# Fitting a minibinder to a DUF4252 protein

Our target was a DUF4252 domain-containing protein from the Flavobacteriaceae. Its binding site was a largely hydrophobic surface formed by β-strands and helices, with polar residues around the edge.

The target sequence: MKKLFLFFGIAIILSSCASHTPYDTFREENEEEITFSINASNFLVNMFVDKSDLQEFKSVVSGIKKYRVLVGSDYAEELNHRFDDLVNTKGYERLFYVKKNGENVQLYLYKRHNKIKEVICKIKGDENFVVLSAQGNIKVKDVDKLMNEFLAEN

The starting design, a 70-residue minibinder: NEEFSLEEFLKRLKEEAKERPKKTSPIKTTIYLIKMFAEAIDEGKLNDEESSIVFLYILLLAIPLFLKNN

Predicted structure:
Amino acid sequence: MKKLFLFFGIAIILSSCASHTPYDTFREENEEEITFSINASNFLVNMFVDKSDLQEFKSVVSGIKKYRVLVGSDYAEELNHRFDDLVNTKGYERLFYVKKNGENVQLYLYKRHNKIKEVICKIKGDENFVVLSAQGNIKVKDVDKLMNEFLAEN
Amino acid sequence: NEEFSLEEFLKRLKEEAKERPKKTSPIKTTIYLIKMFAEAIDEGKLNDEESSIVFLYILLLAIPLFLKNN
Repeated sequence: MKKLFLFFGIAIILSSCASHTPYDTFREENEEEITFSINASNFLVNMFVDKSDLQEFKSVVSGIKKYRVLVGSDYAEELNHRFDDLVNTKGYERLFYVKKNGENVQLYLYKRHNKIKEVICKIKGDENFVVLSAQGNIKVKDVDKLMNEFLAEN
Repeated sequence: NEEFSLEEFLKRLKEEAKERPKKTSPIKTTIYLIKMFAEAIDEGKLNDEESSIVFLYILLLAIPLFLKNN
């Protein structure tokens, strides 16, 4: 084997430099406890479509660079505890917390330079732990407006 | 044979978010929506922009499950 292995290792390190939030570190540290995950990057800029029923999503979607889903089942209590430690110590702001029949939903924002860099929705049940995360440059009022309009329709 | 429609897929997600909370908990409903999303990705039915829209739609469907009385 030649020294190509060293060059390949360097390329991997450079690719990982795109991780900029404490939640990215949380996922890496807890990888073995995750039952199921979705990880995707949205590199393309939002395109305006003529269909008006999707118009309200365009400003938020254009701000999303990466989204991730995490589902944990066997380690829900441990993951929830570690997640709470993360958001309480790493600069996340809690926008919203609702508890219902032993389950809860919490919404967190990670803001830098007057932009939302990450929006996290954490859901905890007795046996399940779910995190929905969107990372990018998102405007607060776009998310708030979309939430109000969506709830009013429903 | 059948053509995929994002609008129809979003409609199915909304219907599941409406009907499933009558039978199960909000978190289990949310997990089911996530499974529908994962299947669409595995079947190659979503491009990157469509996937971002579906993700956001699931997020917006999940939060009200905890706000509204079932």

Every structure and binding effect here, however plausible, was computed rather than measured. Each change was made to the binder, on the best design so far.

## 1. Phe37His

After Phe37His, the binder showed a large predicted loss of affinity relative to the starting design. Like the phenylalanine, histidine lay against the target's Ile38 and Tyr67, but other contacts slipped, including binder Leu56 with target Leu146. A smaller, more polar ring probably suited this patch less well.

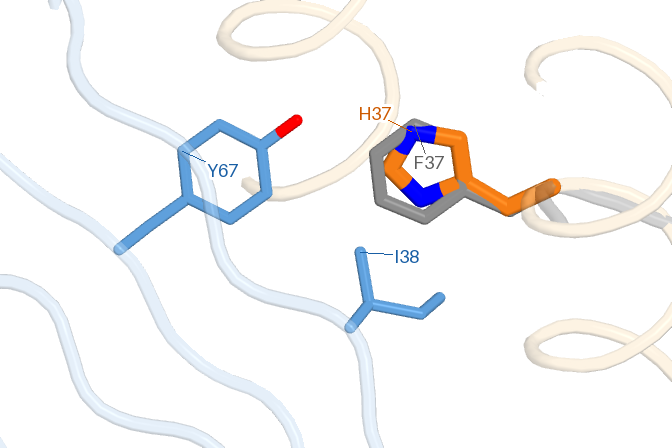
Phe37His beside the target's Ile38 and Tyr67, with the old side chain gray, the new one orange and target residues blue. These views use one predicted model apiece and draw its polar contacts as dashes; the discussion ignores those that don't recur across predictions.

## 2. Ser51Val

The Ser51Val variant was predicted to lose much of its affinity. Serine, in the binder's third helix, had rested against the target's Tyr67, whereas the valine variant could not be placed reliably. A branched side chain may have been awkward here.

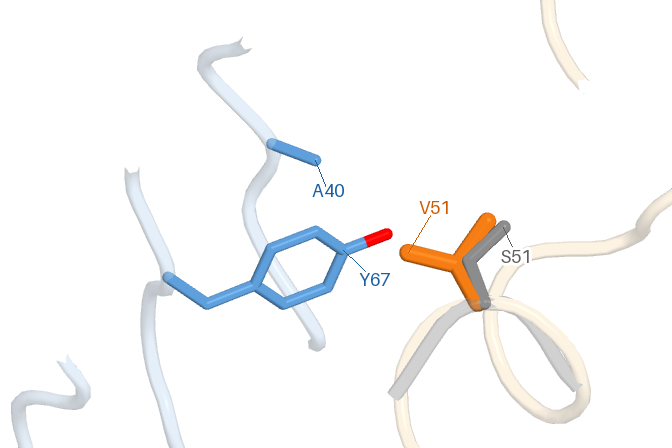
Ser51Val, laid onto the earlier design's pose, near the target's Ala40 and Tyr67.

## 3. Phe55Ile

Carrying Phe55Ile, the binder was severely impaired in predicted binding. The ring had spanned the target's Tyr67, Val69, Leu132, Ser133 and Ala134. With isoleucine, no dependable complex emerged, suggesting that hydrophobicity could not replace the ring's breadth.

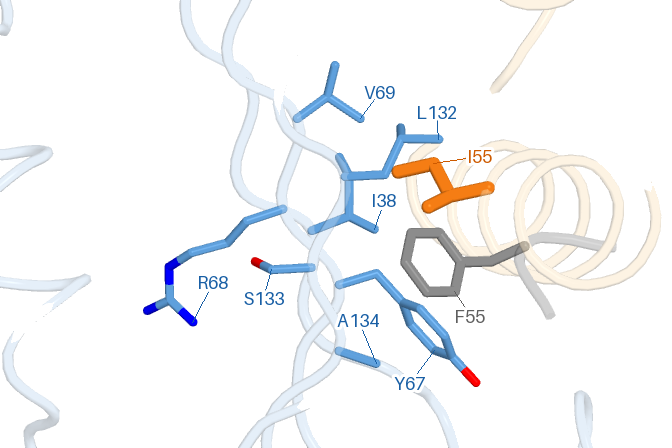
Phe55Ile among the target's Tyr67, Val69, Leu132, Ser133 and Ala134.

## 4. Phe37Thr

When Phe37Thr was introduced, predicted binding declined sharply. The binder's position became uncertain, so threonine's contacts could not be read. Taken with histidine, this suggested that the target's Ile38 and Tyr67 favored a large, nonpolar partner.

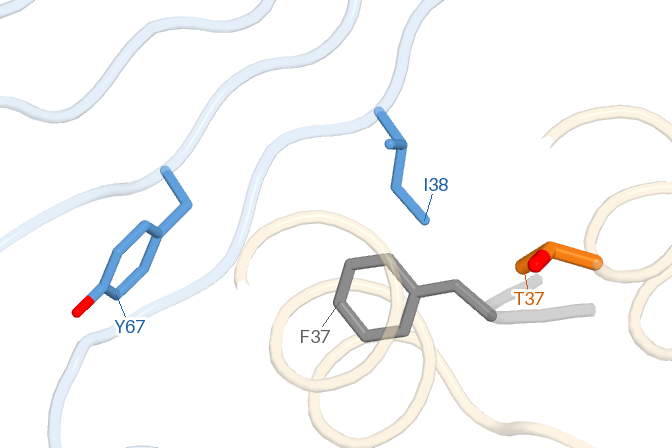
Phe37Thr next to the target's Ile38 and Tyr67.

## 5. Ile63Leu

Ile63Leu produced much looser predicted binding. Isoleucine had nestled against the target's Phe96 and Met147, while leucine left the binding mode unresolved. Because the two are isomers, shape was the likely issue.

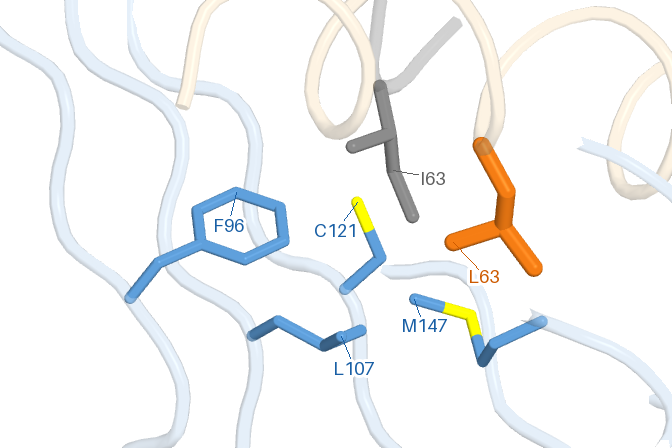
Ile63Leu near the target's Phe96, Leu107, Cys121 and Met147.

## 6. Leu59Met

After Leu59Met, the binder showed a predicted gain in affinity. Methionine kept leucine's partners, the target's Cys121 and Leu132. Farther along the third helix, binder Leu65 gained a backbone hydrogen bond to target Lys100, and binder Phe66 reached target Val98. The flexible, unbranched side chain may have let the helix settle more closely. This became the best design so far.

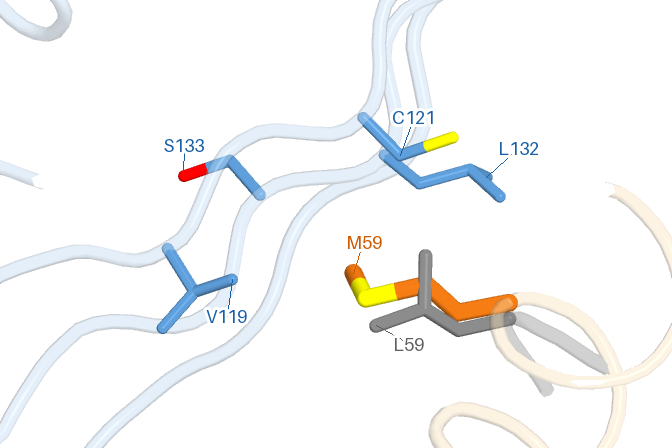
Leu59Met with the target's Val119, Cys121, Leu132 and Ser133.

## 7. Ile63Leu

The Ile63Leu variant, now alongside Met59, was predicted to bind far more weakly than the best design so far. Leucine retained the contact with the target's Phe96 and added Val105, but binder Leu61 lost target Phe150. Moving the branch point perhaps disturbed the neighboring fit, and isoleucine was preferred in both backgrounds.

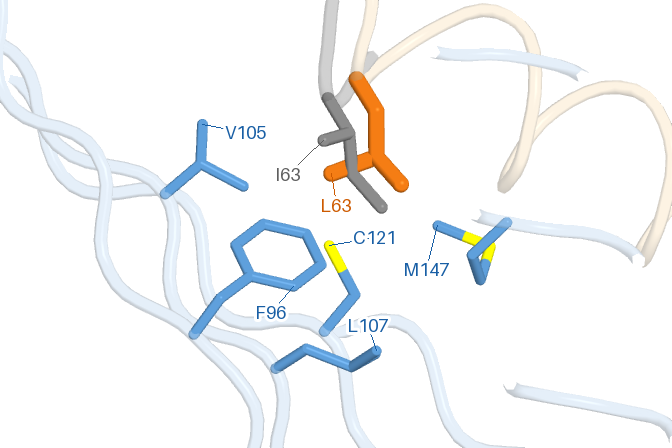
Ile63Leu among the target's Phe96, Val105, Leu107, Cys121 and Met147.

## 8. Phe66Ile

Carrying Phe66Ile, the binder was greatly impaired in modelled binding. Near the end of the third helix, phenylalanine had covered the target's Val98, Glu103, Asn104, Val105 and Ile123. The variant had no trustworthy placement, and isoleucine was probably too compact to bridge that surface.

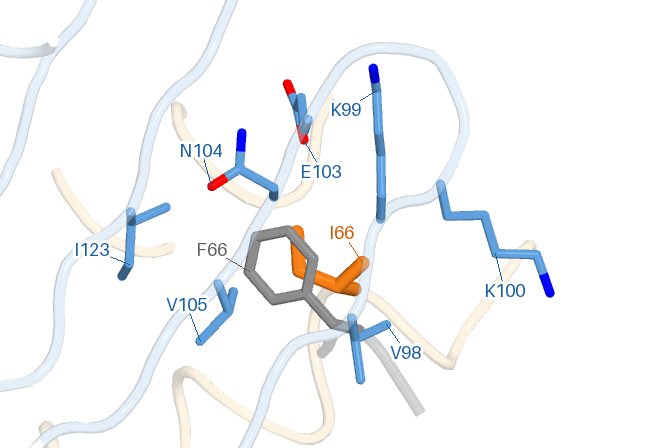
Phe66Ile near the target's Val98, Glu103, Asn104, Val105 and Ile123.

## 9. Tyr57Gln

When Tyr57Gln was introduced, predicted binding fell steeply. Tyrosine had leaned on the target's Phe57, whereas glutamine only grazed Asp53. The binder shifted, making some new contacts but losing the hydrogen bond from its Ser52 to target Asn42. The aromatic pairing had likely helped hold the helix in place.

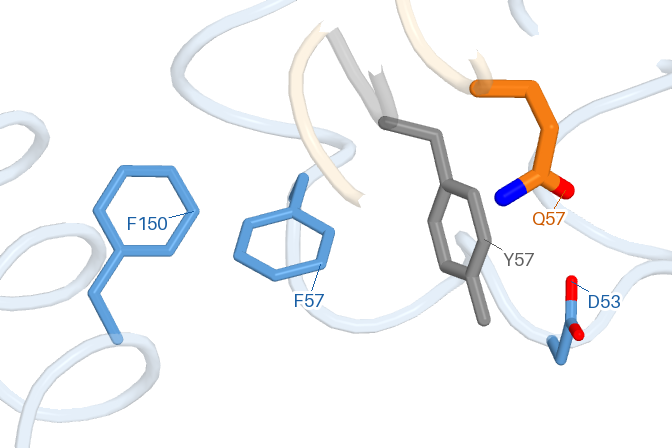
Tyr57Gln beside the target's Asp53, Phe57 and Phe150.

## 10. Leu60Asp

Leu60Asp produced far looser computed binding. Leucine had sat among the target's Phe57, Leu146 and Phe150, but aspartate found no lasting partner. The binder moved, and its Ile27 and Ile31 lost contacts too. Burying a carboxylate among nonpolar groups is costly, which probably explained the disruption.

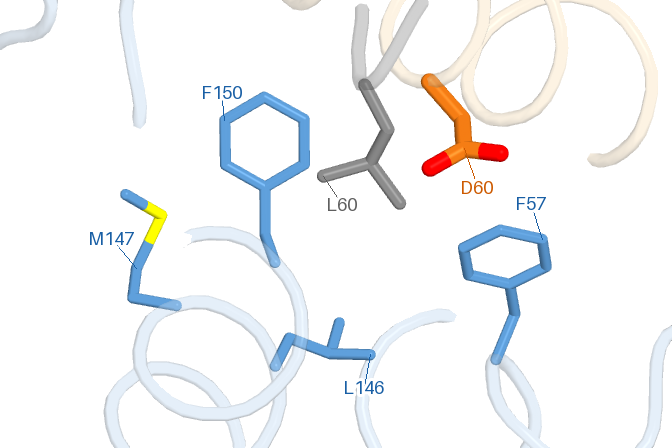
Leu60Asp among the target's Phe57, Leu146, Met147 and Phe150.

## 11. Ser51Val

After Ser51Val, this time with Met59 present, the binder showed a large predicted loss of affinity. Serine had only brushed the target's Tyr67, and valine made no persistent contact, while binder Phe37 also lost Tyr67. Both valine variants suggested that even a peripheral residue could matter, perhaps through its small size or its effect on the helix.

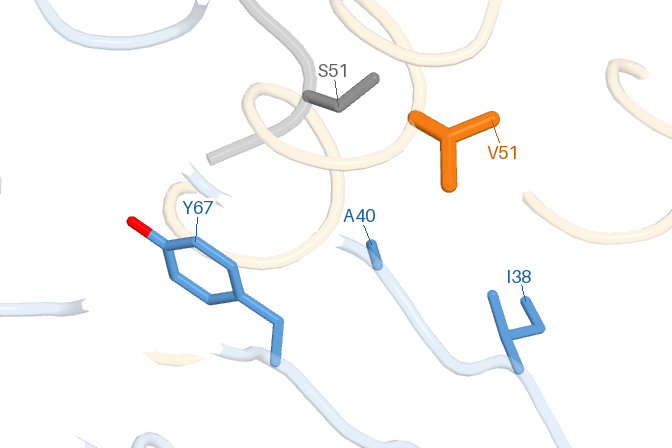
Ser51Val near the target's Ile38, Ala40 and Tyr67.

## 12. Asn70Asp

The Asn70Asp variant was predicted to keep roughly the affinity of the best design so far. The binder's terminal asparagine had hydrogen-bonded to the target's Lys100. Aspartate formed no stable contact despite its complementary charge, although binder Leu67 picked up target Phe96. This end of the chain seemed to contribute little, and the change was not kept.

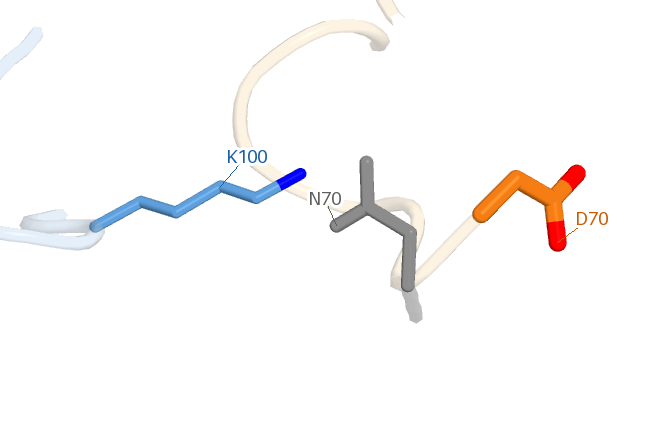
Asn70Asp with the target's Lys100.

## 13. Leu10Asn

Carrying Leu10Asn, the binder was badly impaired in predicted binding. Leucine, in the first helix, had touched the target's Leu54, and with asparagine no convincing arrangement was found. Asparagine is polar and a poor helix former, so it may have weakened both that contact and the binder's own fold.

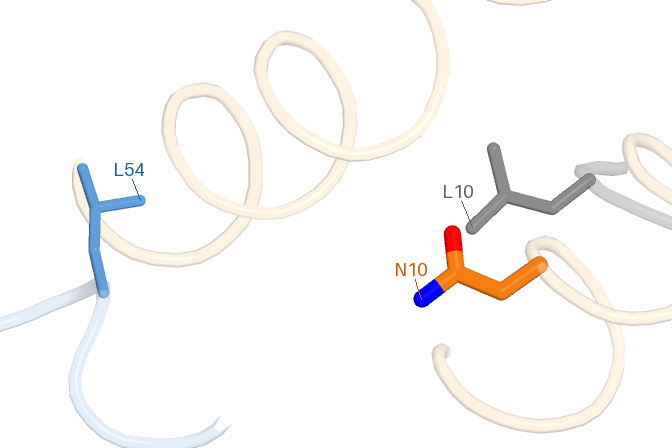
Leu10Asn beside the target's Leu54.

## 14. Phe55Gln

When Phe55Gln was introduced, modelled binding declined greatly. Glutamine still met the target's Tyr67 and Val69 and hydrogen-bonded to the backbone of Arg68, but it gave up Leu132, Ser133 and Ala134, and the binder shifted. As with isoleucine, the likely deficit was the broad ring, for which a hydrogen bond did not compensate.

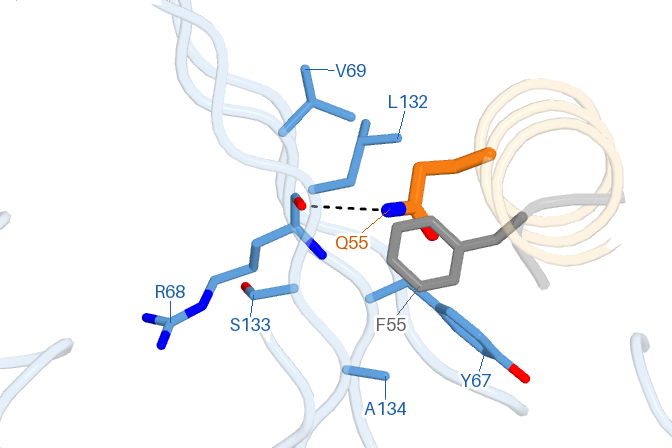
Phe55Gln among the target's Tyr67, Arg68, Val69, Leu132, Ser133 and Ala134.

## 15. Ile34Val

Ile34Val produced much looser predicted binding. From the second helix, isoleucine had reached the target's Phe36 and Val69, while valine reached only Val69. Binder Ile41 also lost target Ile38, and the bond from binder Leu65 to target Lys100 disappeared. Removing just one carbon apparently loosened a close fit.

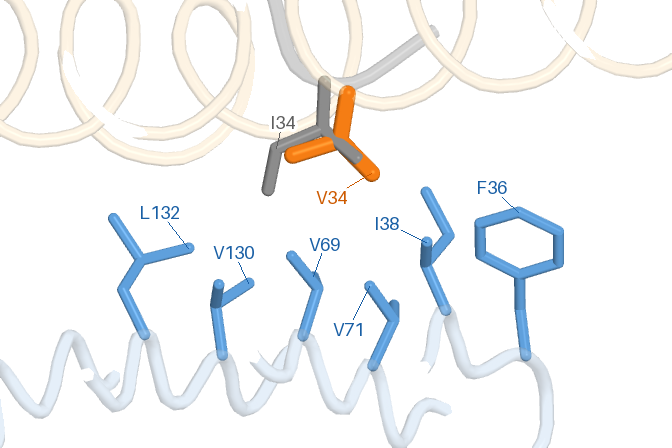
Ile34Val near the target's Phe36, Val69, Val71, Val130 and Leu132.

## 16. Thr30Val

After Thr30Val, the binder showed a predicted gain in affinity over the best design so far. Both side chains lay against the target's Ile123, so the contacts alone did not explain it. Valine keeps threonine's shape but replaces its hydroxyl with a methyl, which plausibly suited that nonpolar neighbor. The change was kept.

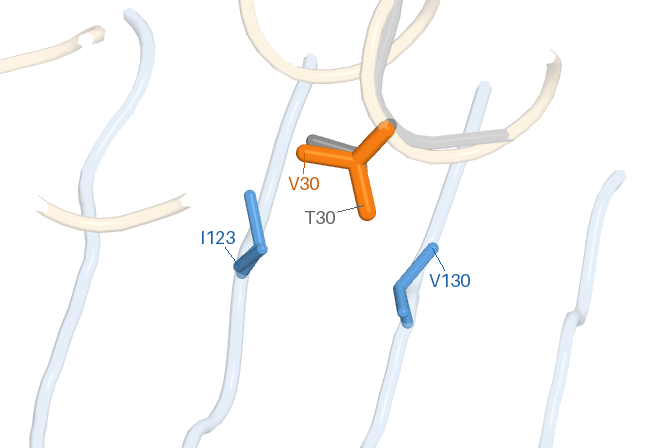
Thr30Val beside the target's Ile123 and Val130.

## What this target wanted

The best design overall carried Thr30Val/Leu59Met. It was predicted to bind far better than the starting design, with a confidently modelled interface.

Its sequence: NEEFSLEEFLKRLKEEAKERPKKTSPIKTVIYLIKMFAEAIDEGKLNDEESSIVFLYIMLLAIPLFLKNN

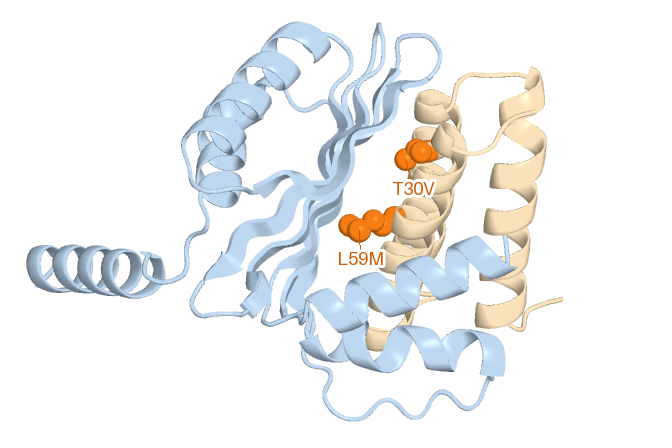
The final complex, with the target pale blue, the binder pale orange and the side chains that differ from the start as orange spheres.

The predictions favored a closely fitted hydrophobic face on the binder's second and third helices. They called for large aromatic side chains at binder positions 37, 55, 57 and 66, with Phe55 and Phe66 spread across the target's strands. Among the binder's aliphatic residues, they preferred valine at 30, isoleucine at 34 and 63, flexible methionine at 59, and leucine at 60 and, in the first helix, at 10. Binder Ile27 and Ile31 also made extensive contacts, but were never varied.

At the edges, the predictions favored keeping the small serine at binder position 51, while a negative charge at 70 offered no benefit. They argued against shrinking the aromatics, putting polar or charged groups into the hydrophobic face, and assuming that similar side chains were interchangeable. The predicted gains came from subtle, nonpolar changes that preserved a residue's existing partners.